Nanobody design against a BadM/Rrf2 family transcriptional regulator

Target sequence: MRITSKIDYAVRLAAELAAAYPSGDWVKADDLARAQDVPAQYVLGLVNTLKQAGLVVTHRGAGGGAKLALPPDRVPVADVIRAIDGPLASVGGTHVEDVEYRGSAVAVRDVWVGLRAAMRSVLDTVSLADVVAGELPPSVAGLIADDDAWRTRPNRRDTRPRGASSDSVTSA

Starting nanobody, numbered sequentially along the chain: QLQLVESGGGLVQAGGSLRLSCTASGSTRLMGWFRQGPGKEREFVAYIYVRSGFTYYADSVKGRFTISRDNAKNTLYLQMNSLKSEDTAVYYCAATGRRSDDFSVWGKGTRVTVSS

Co-folded model of the target and the binder:
């Protein structure tokens, strides 16, 4: 899975709705766009996608807007991602447990199933309430306490001379 | 058991300022202020997420009231500026329970009266 701009925007908008949820207020699309620096035309499309997934409700008219359909502590980050992009992991549109491998590659399915389990252990565990509170579950907080988690792994094929610098994005 | 004790209420002239305090006996995720004016239902004023520091305000108080927290003292504040007669109410400190977004723990309240 890559964290696309669309996924990132959707999670940011969902977090904004979660932050407002205890107030009982409807949040207008313009306020969402401004709060998260997202173009207003993308906000309406993302809100509609979240609504179709049952994560958001909307109300028309003056004083209307969007709200989460569920309490923030019952909405995992993974549900927002699935609403936008479908399953957390697949191989060419096939569920990872259904892909067949042979010969020297027979264990590759196990690798993908393990990857999906690892992604779920983070993304299904962290709720929107955790995000807005700044209080991640202990298992996830433990992962980011490791200094190595904060370092980008170098590309093995990087042949640039020592001392050369680049402002471009590097691999995570 | 989490308990909340408010203080700082009193009589103040319109246009004046007042600072409310609420000391909590334990930890919580989300704290806030609510108020109940004479003959009115209790209404939301402001809340703060204890760890992230994110704040949210009712439209009626935006720009005039500031919610803040001293984590070392486990104390919630409401700085009320440019007070109006409509701000006259009993002010309640509130907190969420363990894993809820519902304000379920309440203080006894402190009275604020704004005179013209």
């Amino acid at each position: 899975m890559r964290i696309t701009s669309k996924i990132d925007y959707a999670v940011r908008l969902a977090a904004e709705l979660a932050a407002a949820y205890p107030s009982g207020d409807w949040v207008k699309a313009d306020d969402l766009a401004r709060a998260q620096d997202v173009p207003a035309q993308y906000v309406l499309g993302l809100v509609n996608t979240l609504k179709q997934a049952g994560l958001v409700v909307t109300h028309r008219g003056a004083g209307g807007g969007a709200k989460l359909a569920l309490p923030p502590d019952r909405v995992p980050v993974a549900d927002v991602i699935r609403a936008i992009d479908g399953p957390l992991a697949s191989v060419g549109g096939t569920h990872v447990e259904d892909v067949e491998y042979r010969g020297s590659a027979v264990a590759v399915r196990d690798v993908w199933v393990g990857l999906r389990a690892a992604m779920r252990s983070v993304l299904d565990t962290v709720s929107l309430a955790d995000v807005v509170a700044g209080e991640l579950p202990p298992s996830v907080a433990g992962l980011i306490a490791d200094d190595d988690a904060w370092r980008t792994r170098p590309n093995r094929r990087d042949t640039r001379p020592r001392g050369a610098s680049s402002d471009s994005v590097t691999s995570a | 058991q989490l308990q909340l004790v408010e203080s700082g209420g009193g009589l103040v002239q319109a246009g004046g300022s007042l600072r409310l305090s609420c000391t909590a006996s334990g930890s919580t995720r989300l704290m806030g202020w609510f108020r109940q004016g004479p003959g009115k239902e209790r209404e939301f004023v402001a809340y703060i997420y204890v760890r992230s520091g994110f704040t949210y305000y009712a439209d009626s108080v935006k720009g005039r009231f500031t919610i803040s927290r001293d984590n070392a003292k486990n104390t919630l504040y409401l700085q009320m500026n440019s007070l109006k007669s409509e701000d006259t109410a009993v002010y309640y400190c509130a907190a969420t329970g363990r894993r809820s977004d519902d304000f379920s723990v309440w203080g006894k309240g402190t009275r604020v009266t704004v005179s013209s």

Every structure and outcome here is a computed prediction rather than a lab measurement.

The first design is R29K/Y47F. Binder R29 forms salt bridges with target D130 and E135, while Y47 hydrogen-bonds to the target's A19 backbone. Judged against the starting nanobody, the predicted hold is much looser. No reliable pose emerges. Losing the tyrosine hydroxyl or arginine's reach could be responsible.

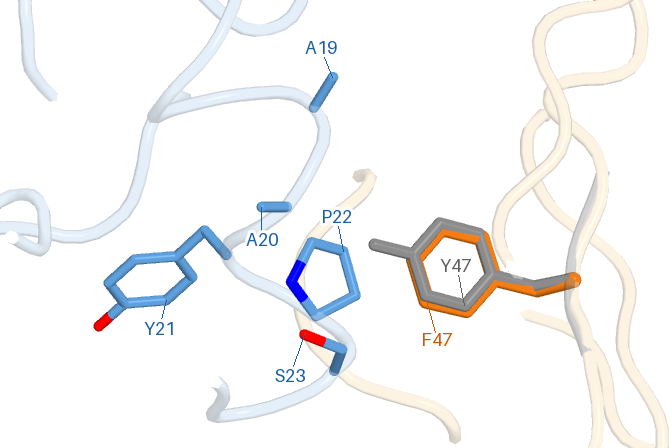
Y47F overlaid on the earlier pose, with the old side chain gray, the new one orange and target A19 to S23 blue. Here and below, any dashes link polar atoms that lie close in one sampled model; the description keeps to bonds found in a majority of the models.

R29I/S100N changes the same arginine and a serine that grazes target D73. Affinity is predicted to decrease. The pose is uncertain, but isoleucine cannot form salt bridges, a plausible cost beside two acidic residues.

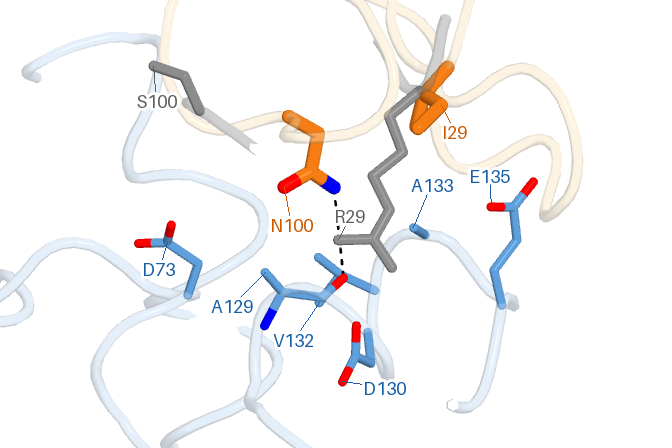
R29I/S100N with target D73, D130 and E135.

Y49M/R51N/Y56V replaces binder Y49, which rests on target V132 and A133; R51, which bonds to the target's G134 backbone; and Y56, which bonds to target D25. Computed binding is far lower. The model cannot place this binder confidently, and the smaller side chains may give up both packing and hydrogen bonds.

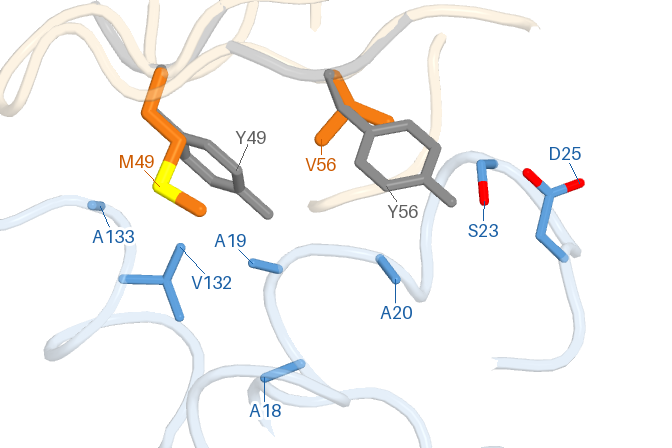
Y49M/Y56V overlaid on the earlier pose, near target D25, V132 and A133.

F54Y/S100N alters a ring lying against target A19 and the serine near target D73. In predicted binding, this design is superior to the start, and both mutations carry forward. Binder Y54 keeps its packing and adds a hydrogen bond to target E16, while N100 stays peripheral. The new hydroxyl is the likelier contributor, though it is not tested alone.

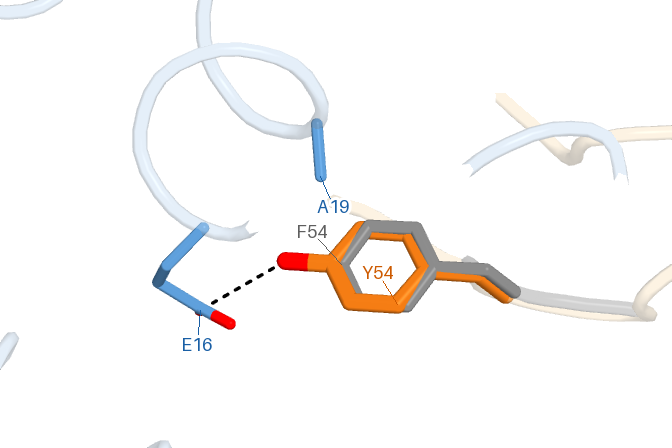
F54Y with target E16 and A19.

R99Y/D101K changes an arginine that brushes target D73 and an aspartate that touches target P72 and bonds to the D73 backbone, close to that residue's negative charge. The binder is expected to bind less avidly than the best design so far. Its Y99 makes no lasting contact, and K101 meets target D73 without the hydrogen bond. Reversing the charge is apparently not enough in this pairing.

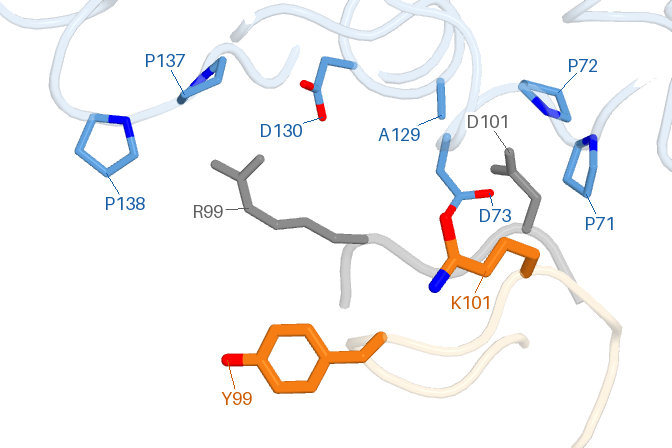
R99Y/D101K with target P72, D73 and D130.

D101P/D102T replaces that aspartate and its neighbor, which has no stable target contact. The pair greatly weakens modelled binding. There is no dependable pose to explain why.

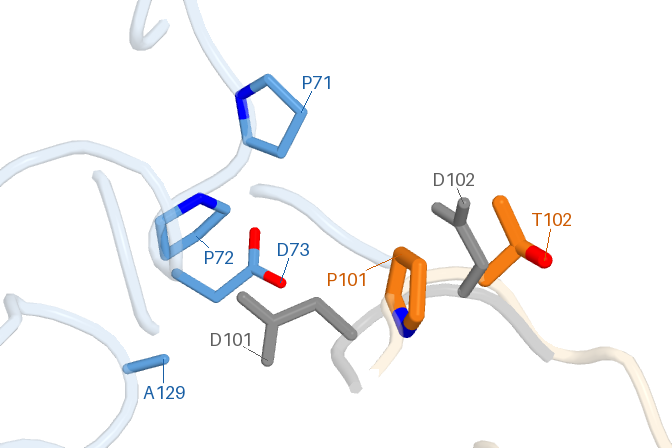
D101P/D102T overlaid on the earlier pose, near target P72 and D73.

S52T/D101S/S104D changes a serine bonded to the backbone of target V132 and A133, the aspartate beside target D73, and a serine without steady contacts. Against the best design so far, the predicted hold is firmer, and all three mutations are kept. Binder S101 hydrogen-bonds to target D73, T52 touches only lightly, and D104 stays free. Binder Y49 and R51 gain packing on target A19 and G134. Relief of charge repulsion may help, but the mutations cannot be separated.

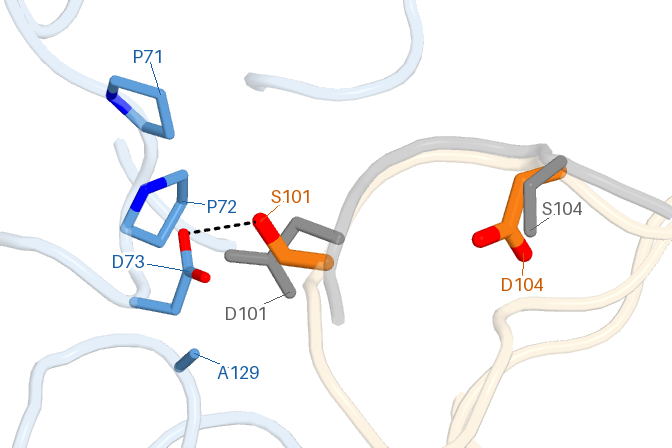
D101S/S104D with target P72, D73 and A129.

Y54H/Y56N/F103Y alters the tyrosines bonded to target E16 and D25, plus a phenylalanine against target P22. Affinity is predicted to fall sharply. No convincing pose results, and the shorter residues at binder positions 54 and 56 may fail to reach their acidic partners.

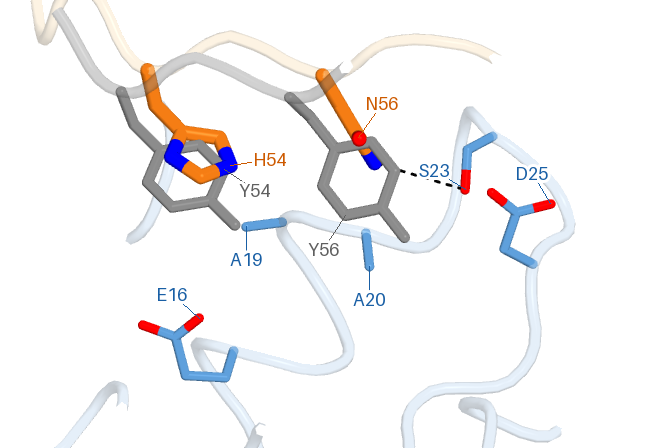
Y54H/Y56N with target E16, A19 and D25.

T52N/D102S replaces a threonine that skims target V132 to G134 and an aspartate with no steady partner. Computed binding is lower. Binder N52 bonds to the target's V132 backbone, but R51 loses its packing on target G134, and S102 remains unengaged. Asparagine may shift the loop unfavorably.

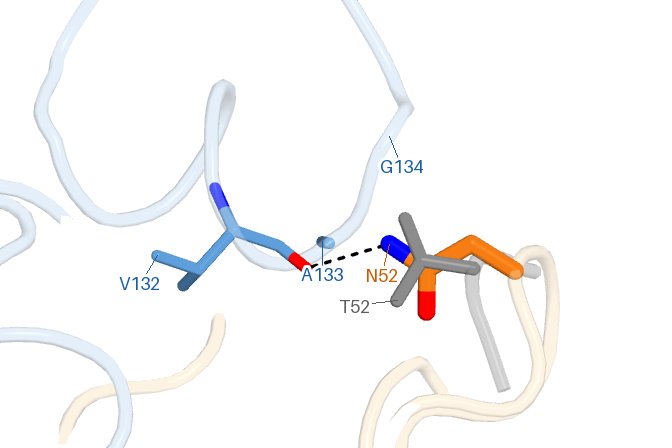
T52N with target V132, A133 and G134.

T52N/S101P changes that threonine along with the serine bonded to target D73. In predicted binding, this design is inferior to the best so far. Binder N52 again bonds to target V132, P101 settles against target P22 and P72, and R99 gains bonds to target T125 and D130. However, binder R29 loses its bonds to target E135 and Y49 leaves target A19, which may outweigh the gains.

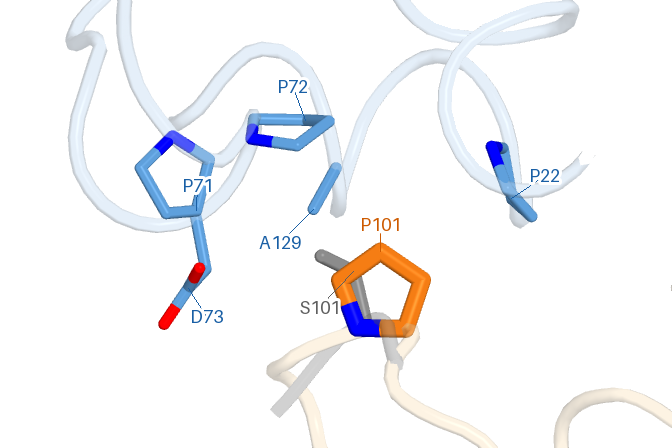
S101P with target P22, P72 and D73.

Y47V/R51K/D102E alters a tyrosine that covers target P22 and S23 and bonds to the A19 and A20 backbone, the arginine at target G134, and the unengaged aspartate. The binder is expected to bind far less avidly. Its K51 retains the backbone bond, but V47 and E102 hardly reach the target, and Y56 loses its bond to target D25. Removal of the Y47 ring and hydroxyl is the most plausible cause.

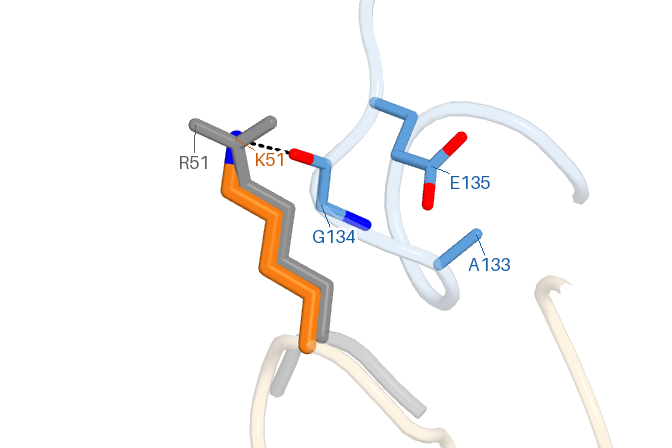
R51K with target A133, G134 and E135.

S101P/D102T replaces the serine bonded to target D73 and the free aspartate next to it. The pair strengthens modelled binding and carries forward. Binder P101 lies against target P72 and D73, T52 gains packing on target A133, and R99 forms a salt bridge with target D130 and a bond to the T125 backbone. Binder T102 has no steady contact, so the pair may work partly by shaping the loop. The same two residues fare poorly before S52T and S104D are present, which suggests their effect depends on that background.

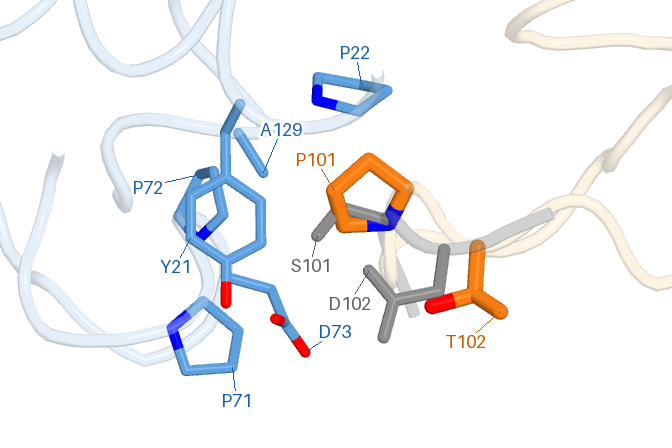
S101P/D102T with target P22, P72 and D73.

Y56F/R99G removes the hydroxyl bonded to target D25 and the arginine bridging to target D130. Against the best design so far, the predicted hold is much looser. Binder F56 still rests on target A20 and S23, while G99 only grazes target D73. The lost polar bonds probably matter, and glycine may also loosen the loop.

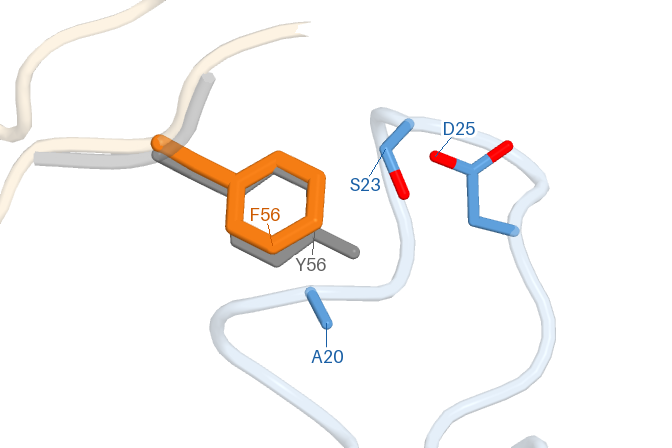
Y56F with target A20, S23 and D25.

R29N/Y49F/R51T changes the residues that meet target D130, V132 and G134, respectively. Affinity is predicted to drop steeply. Binder N29 makes no salt bridge, F49 loses target A133, and T51 bonds to target E135 instead. Binder R99 also loses its bonds, leaving target D130 without either arginine, a likely part of the cost.

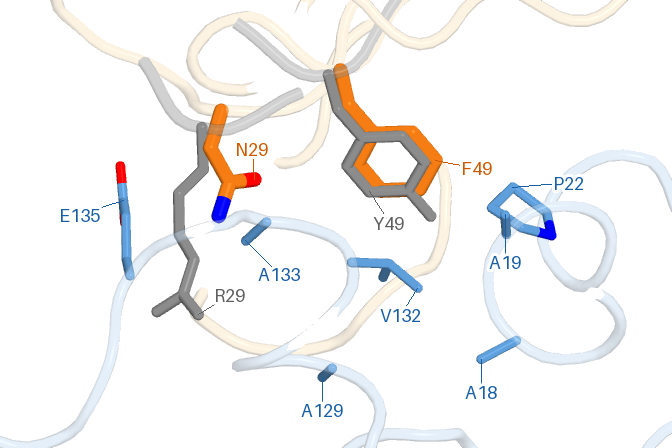
R29N/Y49F with target A19, V132, A133 and E135.

T52N/P101T replaces the threonine on target V132 and A133 and the proline on target P72 and D73. Computed binding is far lower. Binder T101 keeps that packing and adds a hydrogen bond to target D73, but N52 lacks the packing on target A133, and R99 loses its bonds to target T125 and D130. Proline's rigidity may be what positions that arginine.

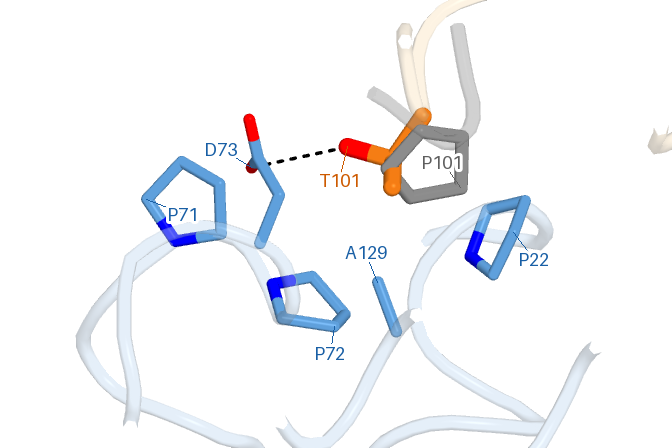
P101T with target P72, D73 and A129.

The best design overall is S52T/F54Y/S100N/D101P/D102T/S104D. It is predicted to bind far better than the start, with moderate confidence in its interface.

Final sequence: QLQLVESGGGLVQAGGSLRLSCTASGSTRLMGWFRQGPGKEREFVAYIYVRTGYTYYADSVKGRFTISRDNAKNTLYLQMNSLKSEDTAVYYCAATGRRNPTFDVWGKGTRVTVSS

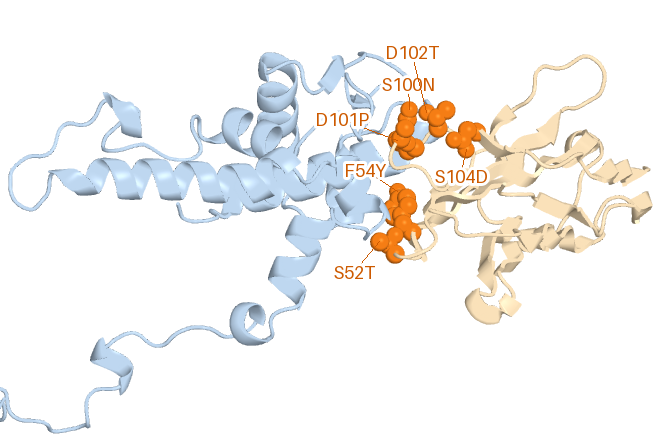
The final complex, with the target pale blue, the binder pale orange and the mutated side chains as orange spheres.

The predictions favor arginines at binder positions 29, 51 and 99, facing the target's D130 to E135 stretch. They favor tyrosines at 47, 54 and 56, whose rings cover the target's A19 to S23 surface while bonding to its backbone, E16 and D25, and another at 49 against target V132 and A133. Threonine suits binder position 52, and proline suits 101 when accompanied by T52, T102 and D104. Changes to avoid are shortening the arginines, stripping the tyrosines of rings or hydroxyls, and asparagine at 52. Every design combines mutations, so these single-position preferences remain inferences.